Side-chain changes in a minibinder against an aspartate kinase

The starting design was a 91-residue minibinder set against an aspartate kinase from the FCB group of bacteria, possibly just one domain of the enzyme. All structures and binding effects described here were predicted by computation, and none was measured in a laboratory.

Target sequence: MNEVLMTRRRKIIRFTCHGVPAKPGVAGKLFSALGGESINIVHMFNTEHGPDEGDISFSVSEECFDKASTVLERVRGEIGIEEITVQHELAILSFDLEETVCDSVIGTMTLALSALAREHIDVKHIAASRSRVFVVLNDEEAERASYILSRVLKEDPIIHPI

Starting binder: QEISFSLAESKPTSGPFSELQNLFAAFYENLDDEEVLEEIEEIAEKLLEEVEEAEEETDDEEDSKNYSILAMMIKIFIKMIKKVRKKAKKQ

A model of the two together, with the target as the first chain:
Amino acid sequence: MNEVLMTRRRKIIRFTCHGVPAKPGVAGKLFSALGGESINIVHMFNTEHGPDEGDISFSVSEECFDKASTVLERVRGEIGIEEITVQHELAILSFDLEETVCDSVIGTMTLALSALAREHIDVKHIAASRSRVFVVLNDEEAERASYILSRVLKEDPIIHPI
Amino acid sequence: QEISFSLAESKPTSGPFSELQNLFAAFYENLDDEEVLEEIEEIAEKLLEEVEEAEEETDDEEDSKNYSILAMMIKIFIKMIKKVRKKAKKQ
Repeated sequence: MNEVLMTRRRKIIRFTCHGVPAKPGVAGKLFSALGGESINIVHMFNTEHGPDEGDISFSVSEECFDKASTVLERVRGEIGIEEITVQHELAILSFDLEETVCDSVIGTMTLALSALAREHIDVKHIAASRSRVFVVLNDEEAERASYILSRVLKEDPIIHPI
Repeated sequence: QEISFSLAESKPTSGPFSELQNLFAAFYENLDDEEVLEEIEEIAEKLLEEVEEAEEETDDEEDSKNYSILAMMIKIFIKMIKKVRKKAKKQ
């Protein structure tokens, strides 16, 4: 196959919990509460804003929105979440670095971002964990973005071709 | 080696991340225009300086890591611009 195998998760909701105390076990409490309600986490990211606090982001399928919202409001005070923001109608594309021609994560992310920007597709979030790269974008762009990336990531990453 | 990081909208890196995407778009729209490519390179180099300063000034380890990754992406972009400019000059 001359294409990178793309995994697509459609109709995704992303919650961001702002101002969460940077204490041991806080993220675990949050995800235990979500798991206790059988809410599957599609993808998660933590960020810290100094020694005392940070943000926790996680994604769920749209059908889990109401349930996840209820869980978050229930634990908000216990965990110390200052603010919750929500992004709707997202998709997550993912692929293995081993299937690409690029020999670095940073080069692969740069090639992916540039290829999508060339097609005027806005990338909301890009990340890598272990051997996988994740790209978050608007759900309406998911099929087109998947097609672009599956082809481009087999090409020479830095040099070409224009 | 395992790498785990992210560039998110609510992060200090979200502004430079959005600017980088805009610069990529402008680059591909102007591949045959040396004067515009020179301007794009200058803007990218300025963006790199801002990101590197932010990396040095932040006390947050995760922010510092995200800035470092963003800086590396901008450096790769500058190399791409320089390569295209070489081809444009030979025409």

The binder's N-terminal loop ran alongside the target strand spanning Lys124 to Ser129, held by backbone hydrogen bonds. Its first and third helices lay against the target helix running from Val105 to Arg118. The first presented Phe17, Gln21, Phe24 and Tyr28, while the third presented Ile69, Met72, Met73 and Ile76. Each round altered the best design so far, called the parent, and was compared with it. Substituted residues always belong to the binder.

1. With valine in place of Glu2, predicted binding was essentially unchanged. The glutamate, near the tip of the N-terminal loop, had only grazed the target's Ser129 and Arg130, and valine was just as distant from Ala128 and Ser129. The binder's Lys11 lost contact with the target's Thr47 at no evident cost. The starting design remained the parent.

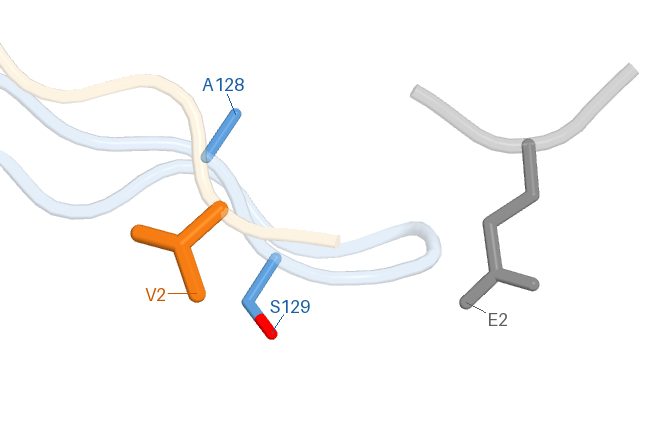
Valine in place of Glu2 near target Ala128 and Ser129, with the old binder overlaid on the new pose, the old side chain gray, the new one orange and target residues blue. In every panel, a dashed line is a polar contact in that particular model; a bond that most other predictions lack is treated as absent in the text.

2. Asparagine in place of Phe17 was predicted to be very harmful. The phenylalanine ring, on the first helix, had rested against the target's Leu113, Val123 and Ile126, a hydrophobic patch where helix meets strand. Asparagine kept no consistent contact there. A short polar amide probably covered this greasy surface poorly, and it was not retained.

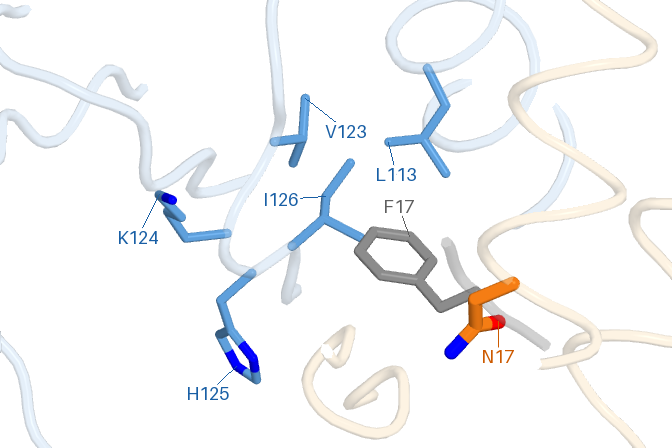
Asparagine in place of Phe17, shown with target Leu113, Val123 and Ile126.

3. Leucine in place of Tyr28, together with glutamine in place of Glu62, made the modelled interaction much weaker. Tyrosine had lain against the target's Ser114 and Arg118, whereas leucine reached only Arg118, and the binder's Phe24 also lost the target's Ala117. Position 62, on the third helix, stayed at the fringe of the target's Thr47 and Glu48. Thinner packing along the target helix was a plausible cause, but neither substitution was tested alone. Both were dropped.

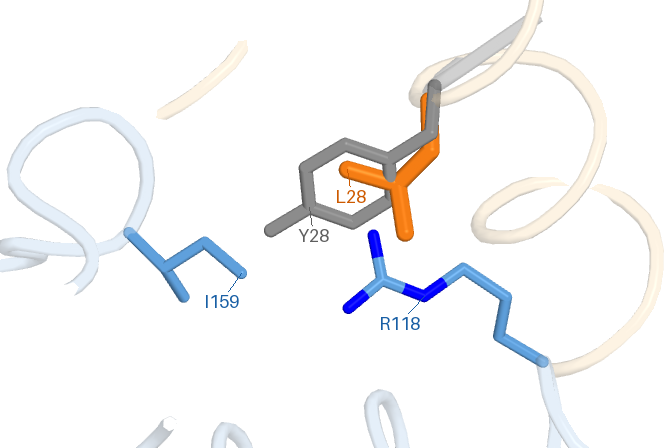
Leucine in place of Tyr28 near target Arg118 and Ile159, with the old binder overlaid on the new pose.

4. Glutamine in place of Phe17 was expected to give a far weaker binder. Although longer than asparagine, it also failed to settle on the target's Leu113, Val123 and Ile126. Further along the helix, binder Gln21 and Glu29 lost their hydrogen bonds to the target's Val123 backbone and His120. New contacts from binder Glu2 and Leu7 did not compensate, which again suggested that polar amides suited this patch badly. The parent was kept.

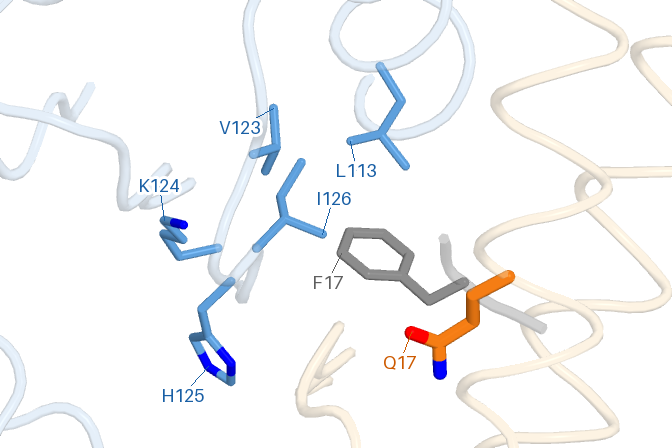
Glutamine in place of Phe17, shown with target Leu113, Val123 and Ile126.

5. Phenylalanine in place of Glu2 was predicted to be harmless but brought no gain. The ring merely brushed the target's Arg130, apparently finding no pocket to fill. Elsewhere, binder Lys11 traded packing for a hydrogen bond with the target's Thr47, and binder Tyr28 reached the target's Pro161. The substitution was left behind.

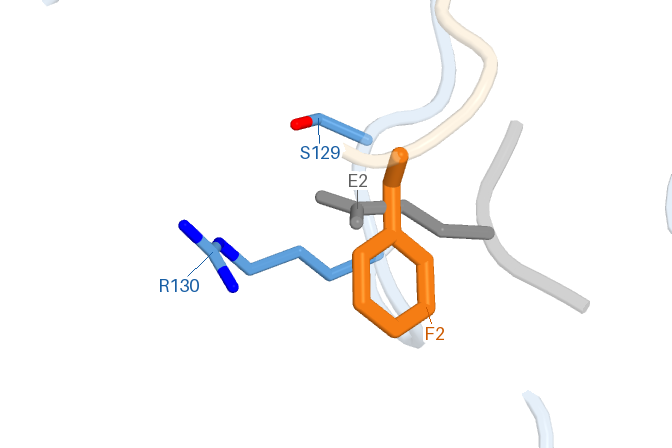
Phenylalanine in place of Glu2 beside target Ser129 and Arg130.

6. For leucine in place of Phe17 combined with lysine in place of Met73, the predicted effect was strongly negative. The variant could not be placed reliably on the target, so its contacts were unknown. In the parent, Met73 had sat against the target's Met109, Thr110 and Leu113, right beside the patch covered by Phe17. Burying a charge there would be expected to be costly, though this round alone could not separate the substitutions. Neither was kept.

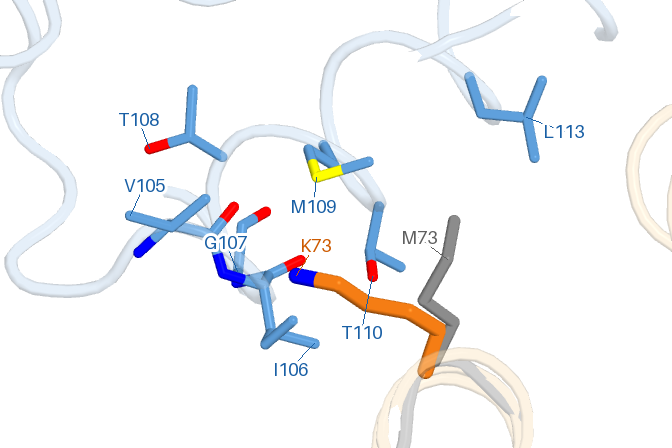
Lysine in place of Met73 near target Met109, Thr110 and Leu113, with the variant overlaid on the earlier design's pose.

7. Tyrosine in place of Phe17, with glutamine in place of Phe24, was predicted to diminish binding. Tyrosine only skimmed the target's Leu113. Phe24 had spanned the target's Thr110, Leu113, Ser114 and Ala117, but glutamine held only Ser114. Binder Gln21 and Glu29 lost hydrogen bonds too, while new contacts appeared at binder Gln1, Leu7 and Leu31. Both substitutions added polarity against a largely nonpolar surface, so either could have been responsible. The pair was discarded.

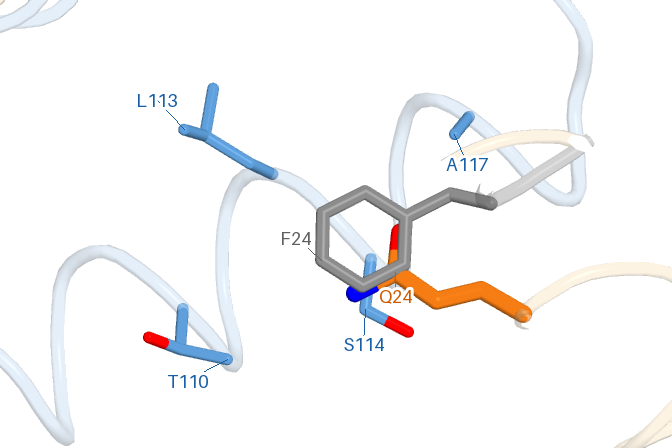
Glutamine in place of Phe24, shown with target Thr110, Leu113, Ser114 and Ala117.

8. The modelled interaction got weaker with leucine in place of Glu29. The glutamate, on the first helix, had formed a hydrogen bond with His120 in the loop after the target helix. Leucine could not make that bond and found no lasting contact instead. A hydrophobic side chain may have been a poor match for this polar edge of the site, and Glu29 stayed.

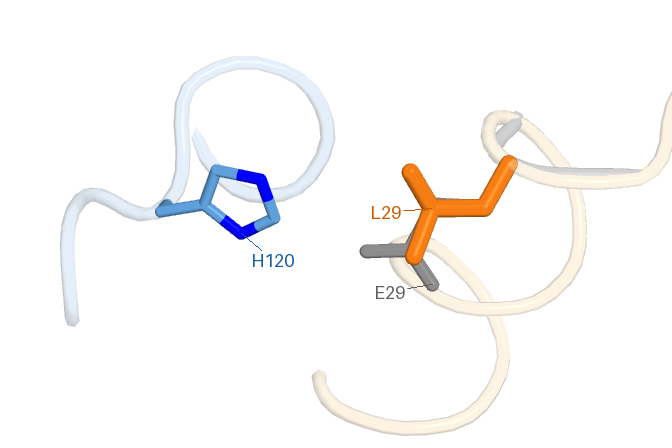
Leucine in place of Glu29 near target His120.

9. Methionine in place of Leu7, plus glycine in place of Phe24, was predicted to diminish binding sharply. No trustworthy bound arrangement emerged. Leu7 had paired with the target's Ile126 through its backbone, which methionine could in principle also do. Glycine removed the whole side chain facing the target helix and tends to destabilize helices, making it the likelier culprit, though it was not tested separately. The parent carried on unchanged.

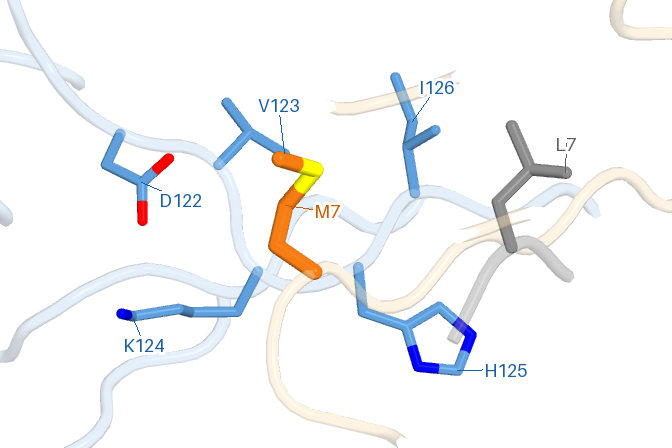
Methionine in place of Leu7 near target Val123 to Ile126, with the variant overlaid on the earlier design's pose.

10. Lysine in place of Glu29 had a neutral predicted effect. Like leucine, it gave up the hydrogen bond to the target's His120, so that loss alone could not explain round 8. Lysine may simply have been more comfortable in water, or gains elsewhere may have offset the loss: binder Phe5, Glu9 and Leu20 picked up contacts with target Ala128, Lys124 and Leu113, respectively. It was not adopted.

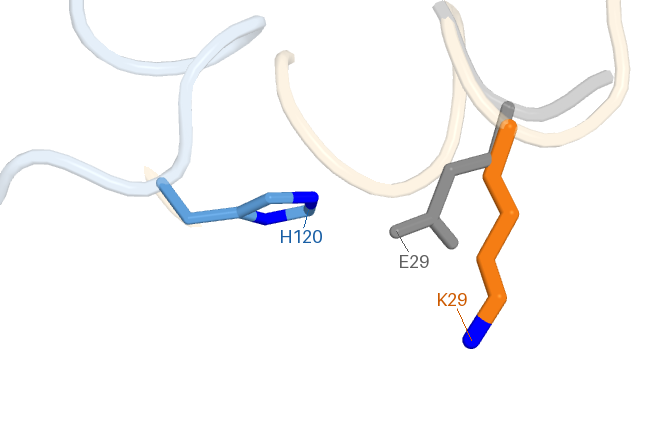
Lysine in place of Glu29 near target His120.

11. Leucine in place of Phe17, this time alone, was predicted to be harmless. It made only glancing contact with the target's Leu113, and binder Gln21 lost its bond to the target's Val123 backbone, so the contacts did not explain the tolerance. Set beside asparagine and glutamine, it suggested that hydrophobic character mattered more than the ring. It also pointed to Lys73, alone or in combination, as the trouble in round 6. Phe17 was retained.

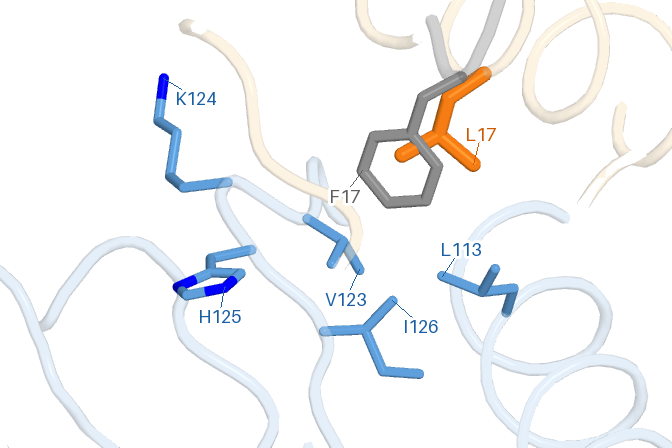
Leucine in place of Phe17, shown with target Leu113, Val123 and Ile126.

12. With leucine in place of Phe5, the modelled interaction got stronger. Phenylalanine had reached from the N-terminal loop toward Ile106 and Met109 on the target helix. Leucine instead nestled against the target's Ile126 and formed a backbone hydrogen bond with it. The smaller, still hydrophobic side chain may have let the loop sit more snugly along the strand. This variant became the parent.

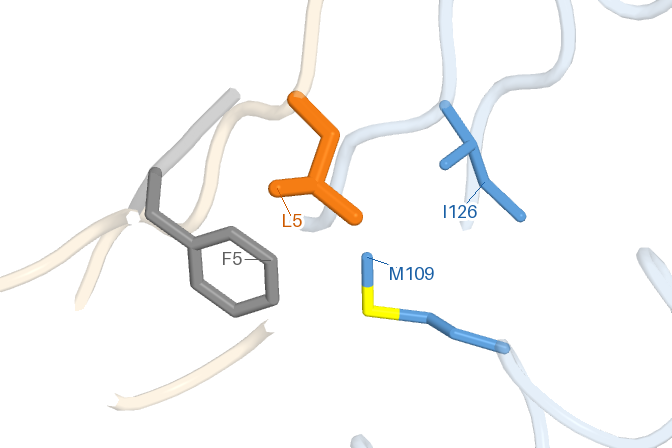
Leucine in place of Phe5 near target Met109 and Ile126, with the old binder overlaid on the new pose.

13. Valine in place of Ala25 was predicted to be harmful. Alanine had sat just within reach of the target's Ala117 and His120. Valine pressed against Ala117, but binder Glu29 lost its hydrogen bond to His120. The branched side chain may have crowded this spot, and valine also favors helices less than alanine does. Ala25 stayed.

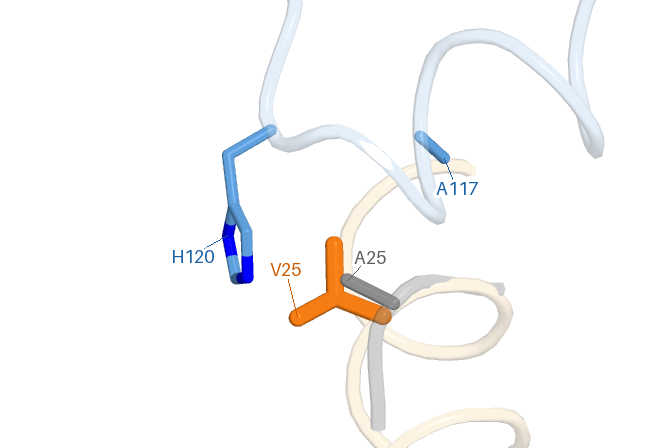
Valine in place of Ala25 beside target Ala117 and His120.

14. Leucine in place of Phe24, together with histidine in place of Tyr28, was expected to give a stronger binder. Leucine covered less than phenylalanine but kept the target's Leu113 and Ser114. Histidine preserved the contact with the target's Arg118 and added hydrogen bonds to the side chain and backbone of Ser114. Binder Glu2 gained a salt bridge to target Arg130, and binder Leu7 and Leu20 met target Ile126 and Leu113, although binder Ile3 and Leu5 lost backbone bonds to the strand. Smaller side chains with better polar pairing may have fitted the helix more closely, but the credit could not be divided. Both went into the new parent.

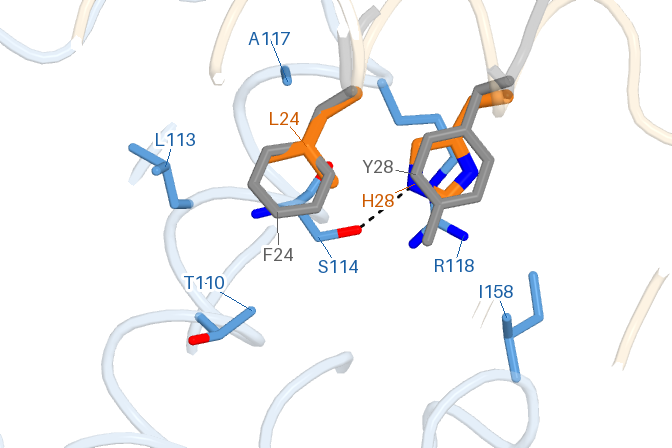
Leucine in place of Phe24 and histidine in place of Tyr28, shown with target Leu113, Ser114, Ala117 and Arg118.

15. Methionine in place of Ala8 left the modelled interaction about as strong as before. Alanine had been marginally in touch with the target's Lys124 and His125, and methionine made no persistent contact. The extra length presumably pointed into solvent, and it was not carried forward.

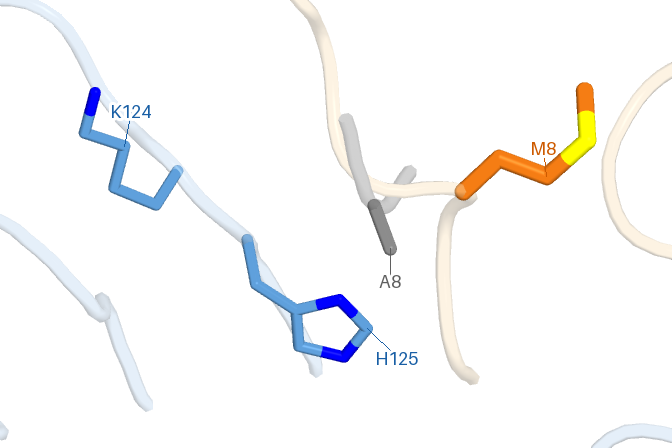
Methionine in place of Ala8 near target Lys124 and His125.

16. The predicted effect of alanine in place of Ser4 was negligible. Serine had formed a backbone hydrogen bond with the target's Ala128, which alanine only approached, and binder Glu2 lost its salt bridge to target Arg130. Neither interaction appeared essential, and the parent stood.

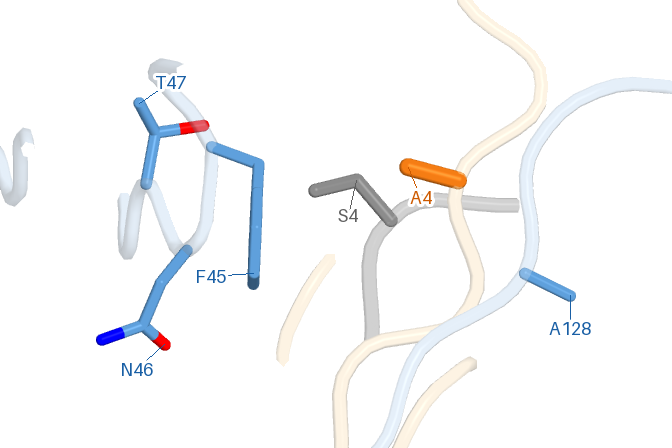
Alanine in place of Ser4 near target Phe45, Thr47 and Ala128.

17. Glutamate in place of Ser6, with alanine in place of Pro12, neither boosted nor diminished predicted binding. Serine's hydrogen bond to the target's His125 gave way to glutamate lying against that residue, while position 12 stayed clear of the target. Binder Glu9 gained a salt bridge to target Arg14, so the changes may have balanced out. Neither substitution was kept.

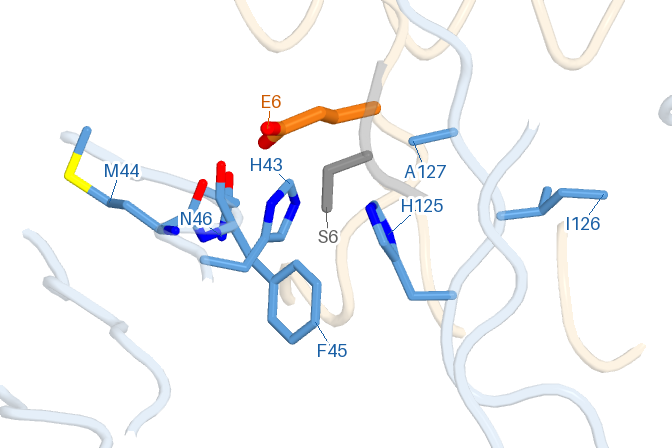
Glutamate in place of Ser6 near target Phe45 and His125, with the old binder overlaid on the new pose.

The best design overall came from round 14, carrying leucine in place of Phe5, leucine in place of Phe24 and histidine in place of Tyr28. It was expected to be a stronger binder than the starting design, and its interface was modelled with confidence. In that final model, binder Leu5 lay against the target's Met109, so its exact contacts had shifted since round 12.

Final binder: QEISLSLAESKPTSGPFSELQNLLAAFHENLDDEEVLEEIEEIAEKLLEEVEEAEEETDDEEDSKNYSILAMMIKIFIKMIKKVRKKAKKQ

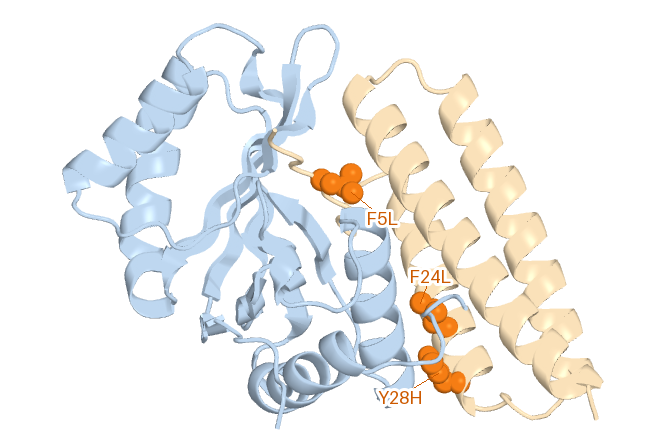
The whole final complex, with the target pale blue, the binder pale orange and the side chains that differ from the start as orange spheres.

For this target, the predictions favored hydrophobic cover over Ile106, Met109, Leu113, Val123 and Ile126. On the binder, that meant phenylalanine or leucine at 17, leucine at 5, and methionine at 73, whose neighbors Ile69, Met72 and Ile76 also made contact but were never varied. Leucine at 24 and histidine at 28 were favored as a pair, combining nonpolar packing with hydrogen bonds to the target's Ser114. Alanine was preferred to valine at 25, and a charged residue to leucine at 29. The N-terminal loop paired with the target strand largely through its backbone and tolerated the changes tried at 2, 4, 6, 8 and 12. The predictions argued most clearly against polar amides at 17 and, from paired substitutions only, against lysine at 73, glycine or glutamine at 24, and leucine at 28.